Interviewer: What chemical problem does this site pose?

Designer: The target, a DUF3791 domain-containing protein from Bacteroidales, presents helices and a loop where acidic groups mingle with aromatic rings and amides. A binder has to cover the nonpolar patches without stranding the polar groups. The structures and outcomes here are all computed, with no experimental test behind them.

Interviewer: The target sequence is: MLPYLVELTREERILGFVATSIETLSRRLNRPYIEVYAAMKESGALQYMVDCYEPLHTQSREYVDDSILEFIHNRNISI

The starting antibody Fv is: VH: EVQLQESGAELVRPGTSVKMSCKAAGYTFTIYALGWVKQRPGHGLEWIGDIFPYSGTKNYNEKFKGKATLTADTSSSTAYMQLSSLTSEDSALYYCARLLPASPFTLEYWGQGTLVTVSA VL: DIVMTQSPASLSASVGETVTITCRASENVFKFLTWYQQKQGKSPQLLVYNSNKLAEGVPSRFSGSGSGTQFSLKINSLQPEDFGSYYCQHDVDGSYTFGTGTKLEIK

Co-folded model of the target and the binder:
């Protein structure tokens, strides 16, 4: 059985980017995945990540996670 | 009102180091990234790097790795940039600027600049 | 790295005229193009981000447009305070590149 590669759409790449970010933030903050997701959704950070995918996804994991937290904290949501 | 006050002009010798500061006022220092930009006469603008003061996470332009070191002191709301092993190529005006949170790498508010002159 | 080229490099115009400056990217930067204004002897100031969004406090006589590789900044009815240098910037690939600059001078 030969392996093969599948080209991902922009939407599929964004979904992976968001999922990874929730996971890394959950680990960094020691908070449940669902709580991190809820904060990102409520603050509008999910939409921010979609809208700014191209410049954000090329950055380090630390930069991305800090940018998301900065966004959330600017909306006075504590996590 | 958002203010970024940079330290005064520096006249320094080649091979030495210089450390400049950027004191922030009028906003919550820890929830905005700060960037640094170099401007030489006739050479336009060059991005150096940025720092998130809360975490201390830094991001550098590859051209400035080993040249520039970014730090921040949250207790004084002050960011710092140190330039090492100075040469005449480092003579420039250096700005700090606050990033716009909703638009990555967009520099919203700028300091007045620190002039560094490297003279033999 | 994505190279940003501005044209014209310099431009002379009179108060009241309308001018357009352009910024060309060597590769697709989508909508992620920023314009800064730098008046003589002053720090740069944010003018437009995301191609066409005016920063807070920027007069409506400024407008940005474009996507992909071709972008324009239009200034309607120039005022004395509009003279200076204009820079575009992108950061889609992490290279943090500013354009070459356009100097707008009074005729």

H: and L: mark the binder's heavy and light chains, each numbered sequentially, and target residues have no prefix. What does H:F105W/L:F32V do?

Designer: It is predicted to impair binding severely. H:F105 in CDR-H3 rests on Q59 and Y63, while L:F32 in CDR-L1 covers D51, C52, E54 and P55. The variant has no reliable pose. Tryptophan may crowd its site, or valine may cover too little.

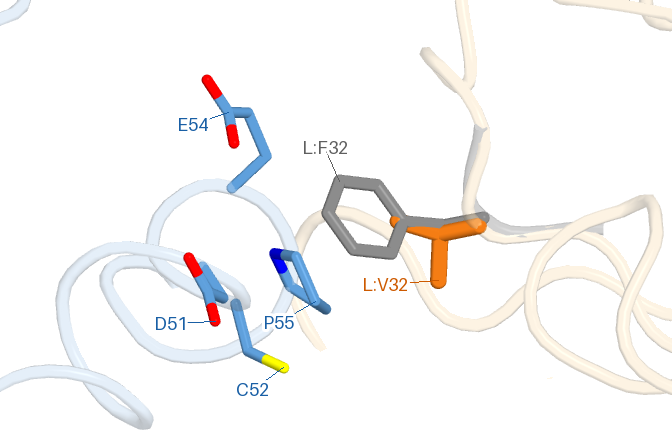
L:F32V beside D51, C52, E54 and P55, overlaid on the earlier pose, with the old side chain gray, the new orange and the target blue. Here and below, any dashes link polar atoms that lie close in one sampled model; the text counts only contacts that most of the models share.

Interviewer: What about H:F105Y/L:F30H/L:Y96F?

Designer: Binding is far less likely, by the model, which cannot place this variant confidently. H:F105 gains a hydroxyl, L:F30 against E54 becomes more polar, and L:Y96 loses the hydroxyl that can hydrogen-bond to Q59. Any of these could be responsible.

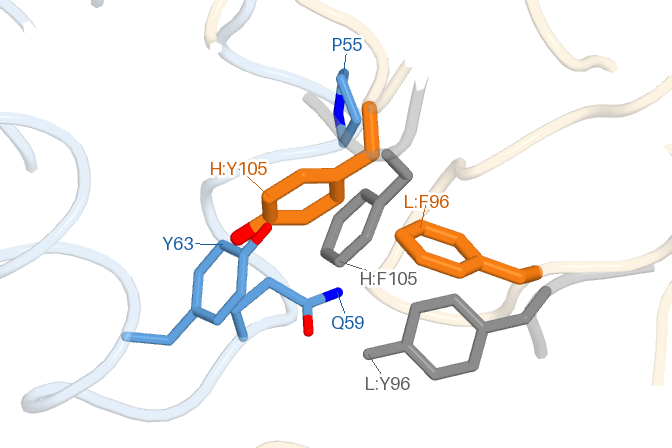
H:F105Y/L:Y96F overlaid on the earlier pose, with P55, Q59 and Y63.

Interviewer: And H:P104A, in CDR-H3?

Designer: This replacement alone is expected to reduce affinity sharply. The proline nestles against Y48, C52, P55 and L56, and no dependable pose emerges with alanine. The ring probably both fills this largely nonpolar patch and shapes the loop.

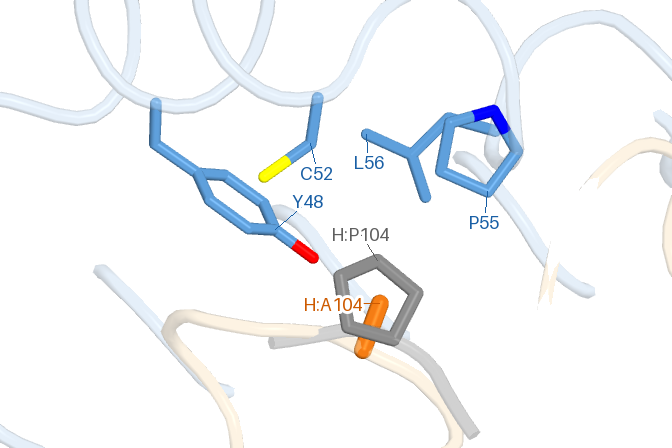
H:P104A overlaid on the earlier pose, with Y48, C52, P55 and L56.

Interviewer: How does H:S55T fare in CDR-H2?

Designer: It is predicted to be deleterious, though less drastically. Serine hydrogen-bonds to D66. Threonine keeps a hydroxyl, yet the pose becomes uncertain, perhaps because the added methyl disturbs that bond's geometry.

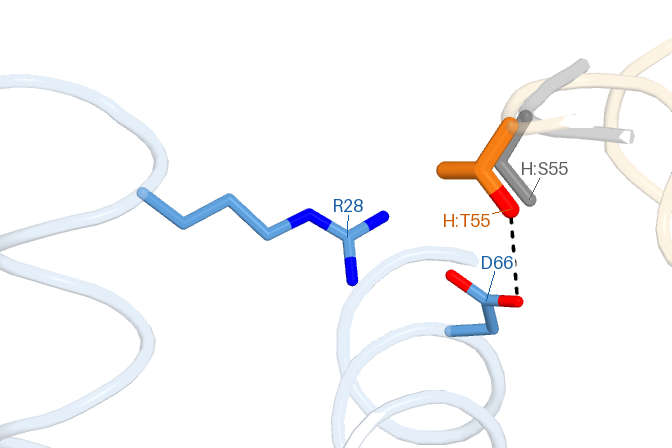
H:S55T with R28 and D66.

Interviewer: What happens with H:T57I/L:D93T?

Designer: The pair is predicted to impair binding greatly, leaving no trustworthy pose. H:T57 lies against E62 and hydrogen-bonds to D66, which isoleucine's side chain cannot do. L:D93 only grazes T58, so I suspect the heavy-chain replacement, but it isn't isolated.

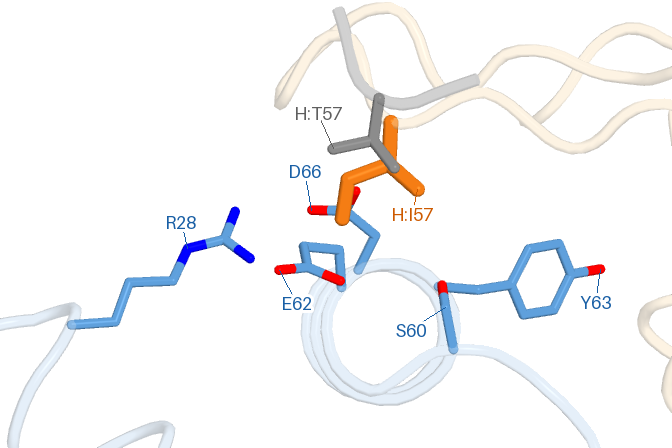
H:T57I overlaid on the earlier pose, with R28, S60, E62, Y63 and D66.

Interviewer: And H:F52S/H:N59Y, both in CDR-H2?

Designer: Together they are expected to reduce affinity steeply. H:F52 spans Y63, D66 and S67, while H:N59 hydrogen-bonds to Q59 and leans on Y63. The model finds no convincing arrangement, possibly because serine leaves a gap or tyrosine is too bulky for the amide's place.

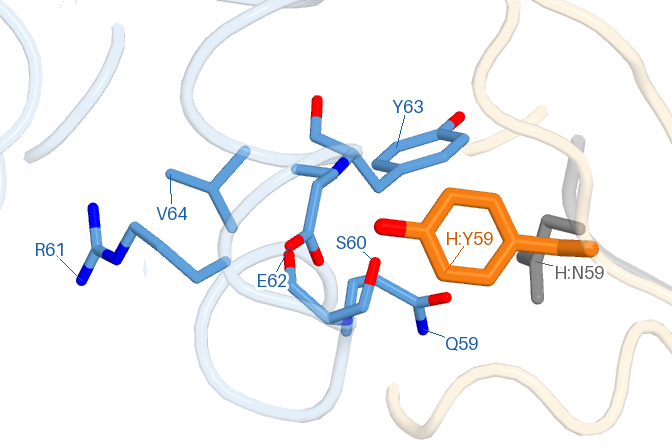
H:N59Y overlaid on the earlier pose, with Q59, S60, R61, E62, Y63 and V64.

Interviewer: What comes of H:I31S/H:L99A/L:F30Y?

Designer: This variant is much less likely to bind, by the model, and its placement is unresolved. H:I31 in CDR-H1 meets N74 through packing and a backbone hydrogen bond, H:L99 brushes Y63, and L:F30 touches E54. Shrinking the aliphatic side chains may cost support, though the added hydroxyl could also matter.

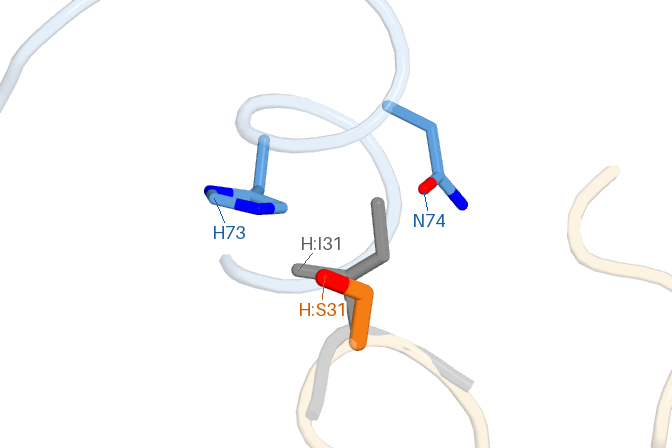
H:I31S with H73 and N74.

Interviewer: How about H:F52Y/L:Y96K?

Designer: That is predicted to be neutral, so the start remains the best design so far. H:Y52 keeps phenylalanine's contacts and also reaches E70. L:K96 gives up the hydrogen bond to Q59 and finds no steady partner. A gain may offset a loss, or both may matter little.

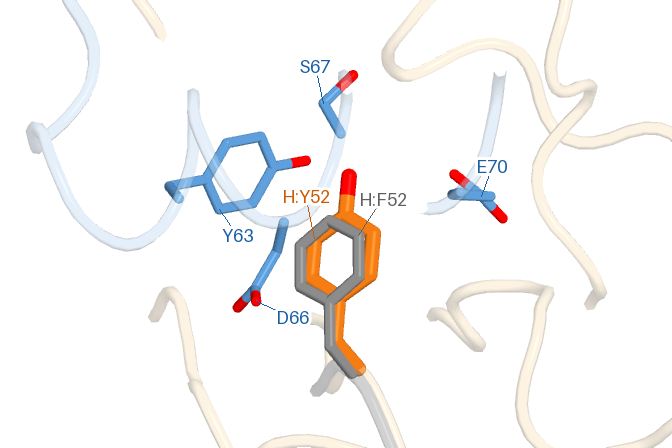
H:F52Y with Y63, D66, S67 and E70.

Interviewer: What does H:T57P do?

Designer: It is predicted to be strongly deleterious, with no credible pose. Like isoleucine, proline has no hydroxyl for D66, which suggests that this hydrogen bond matters. It may also distort CDR-H2.

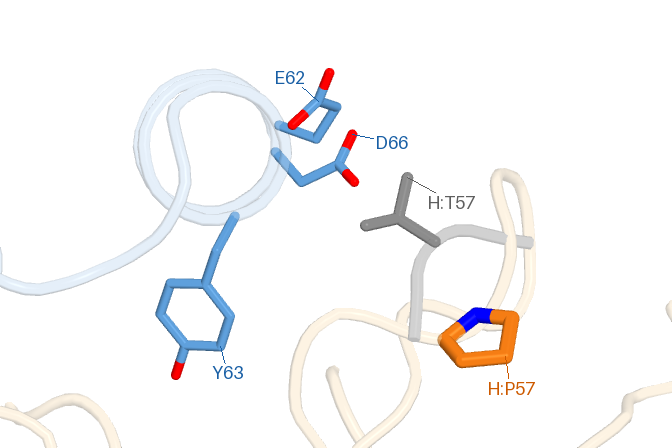
H:T57P overlaid on the earlier pose, with E62, Y63 and D66.

Interviewer: And H:P101R, in CDR-H3?

Designer: Arginine here is expected to reduce affinity markedly. Proline sits against N74, and the variant cannot be positioned with confidence. Although E70 is nearby, a long, charged side chain may suit this spot poorly, with R75 also close.

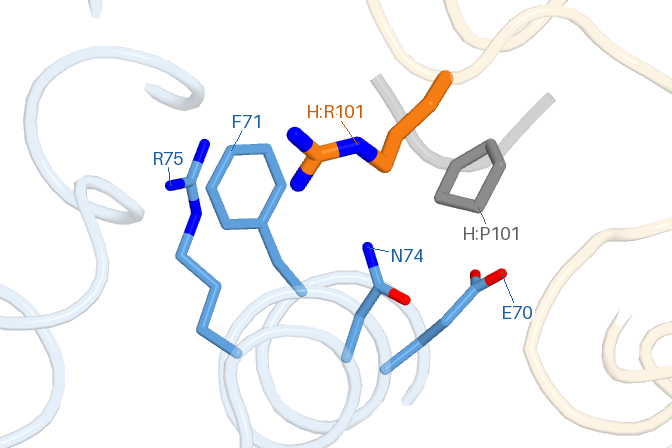
H:P101R with E70, F71, N74 and R75.

Interviewer: Where does H:Y32T/L:G94F lead?

Designer: It is predicted to impair binding badly, and no clear pose results. H:Y32 lies on N74 and hydrogen-bonds to it, while L:G94 in CDR-L3 skims Q59. Threonine may fall short, or phenylalanine may not fit where glycine does.

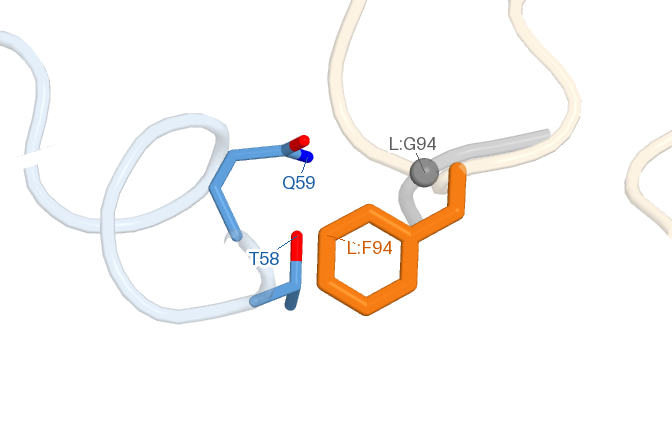
L:G94F overlaid on the earlier pose, with T58 and Q59.

Interviewer: What about H:D50N/H:P101Y?

Designer: This step is expected to enhance affinity, and becomes the best design so far. H:D50 hardly meets Y63, whereas asparagine hydrogen-bonds to it and removes a negative charge near an acidic surface. H:Y101 extends proline's contact with N74 to E70 and F71, and H:F52 now touches E70 too. An uncharged ring plausibly suits this patch better than arginine, though the replacements share the credit.

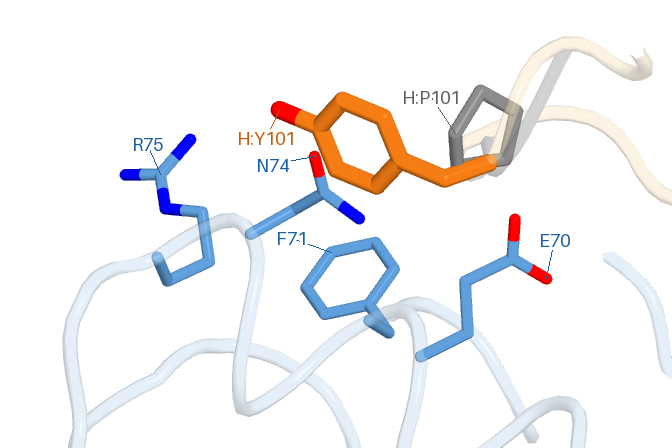
H:P101Y with E70, F71, N74 and R75.

Interviewer: Starting from that design, what does H:I31L do?

Designer: It is predicted to improve binding, and is carried forward. The backbone hydrogen bond to N74 persists, and H:Y101 gains contact with R75. Leucine's different branching may let the neighboring loops settle, but its own contacts don't explain the gain.

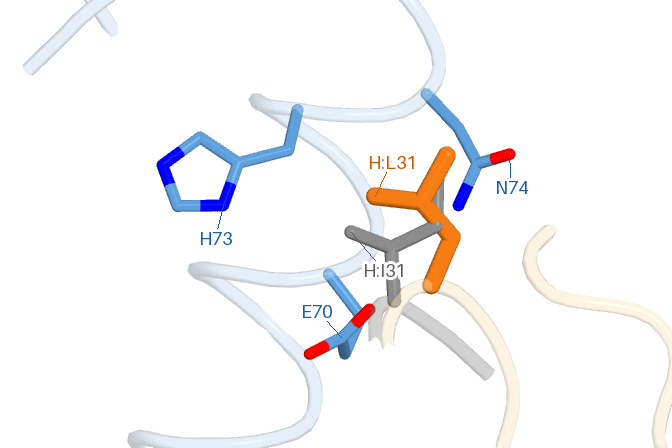
H:I31L with E70, H73 and N74.

Interviewer: And H:F52L/L:F32R?

Designer: The pair is predicted to be highly deleterious against the best design so far, and is dropped. H:L52 keeps Y63, D66 and E70 but loses S67. L:R32 hydrogen-bonds to the D51 backbone and stays on C52 and P55, but no longer packs against D51 or E54. Elsewhere, H:Y32 loses its packing on N74, while H:L31 gains N74, H:N59 packs against Q59 and L:D91 reaches P55. Those additions apparently fail to make up for the lost aromatic coverage.

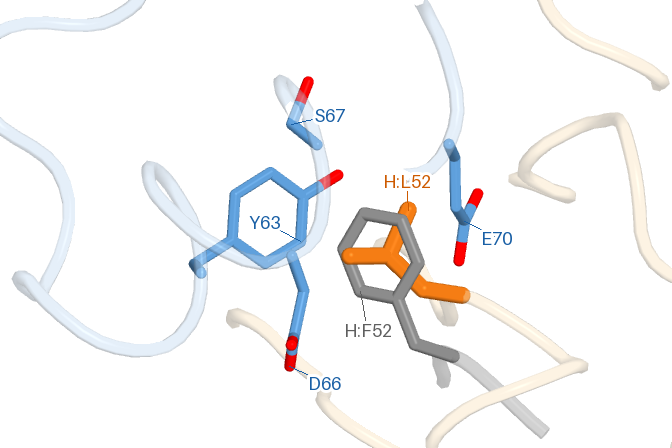
H:F52L with Y63, D66, S67 and E70.

Interviewer: What does H:Y32N/H:F52K/L:D91I give?

Designer: It is expected to enhance affinity greatly, and is kept. H:K52 preserves the packing along Y63, D66, S67 and E70, adding a hydrogen bond to S67 and a salt bridge with E70. H:N32 gives up tyrosine's hold on N74 and only brushes it and E70. L:I91, like the aspartate before it, scarcely reaches P55, but removes another negative charge. Lysine is the likeliest contributor, although no variant isolates it.

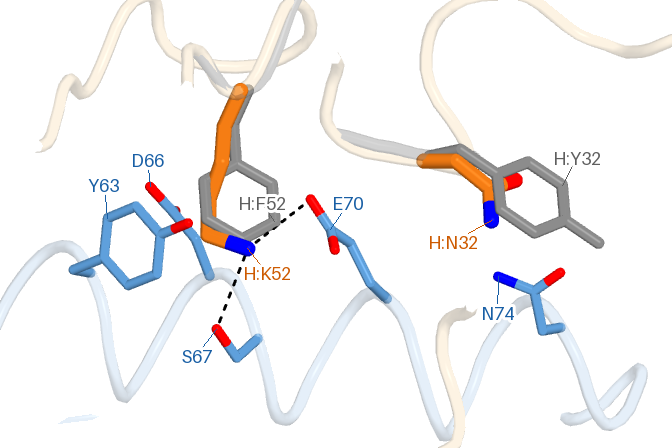
H:F52K/H:Y32N with Y63, D66, S67, E70 and N74.

Interviewer: Which design is best overall?

Designer: This last one, carrying H:I31L/H:Y32N/H:D50N/H:F52K/H:P101Y/L:D91I. It has a confidently modelled interface and is far more likely to bind than the start, by the model.

Its sequence is: VH: EVQLQESGAELVRPGTSVKMSCKAAGYTFTLNALGWVKQRPGHGLEWIGNIKPYSGTKNYNEKFKGKATLTADTSSSTAYMQLSSLTSEDSALYYCARLLYASPFTLEYWGQGTLVTVSA VL: DIVMTQSPASLSASVGETVTITCRASENVFKFLTWYQQKQGKSPQLLVYNSNKLAEGVPSRFSGSGSGTQFSLKINSLQPEDFGSYYCQHIVDGSYTFGTGTKLEIK

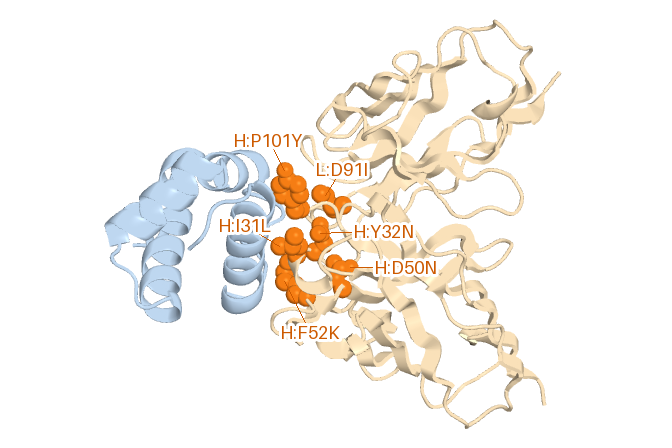
The final complex, with the target pale blue, the binder pale orange and the side chains that differ from the start as orange spheres.

Interviewer: So what does this target want from a binder?

Designer: Along the acidic helix, the predictions favor small hydroxyl side chains at H:55 and H:57 for D66, and lysine at H:52, whose chain packs while its charge meets E70. They favor amides at H:50 and H:59 for Y63 and Q59. Further along, H:Y101 covers F71, N74 and R75, while H:L31 rests on H73 and bonds to N74 through its backbone.

Around the target's loop, they favor rings: H:P104 against Y48, C52, P55 and L56, H:F105 against P55, Q59 and Y63, and L:F30 and L:F32 near E54. The evidence for these phenylalanines comes only from combined replacements. H:Y32 appears dispensable in the final setting, and the bond from L:Y96 to Q59 may be too.

The clearest things to avoid are alanine at H:104, threonine at H:55, proline at H:57 and arginine at H:101. Positive charge is no general answer to this acidic site: it seems to help where it can pair with a carboxylate while preserving the packing.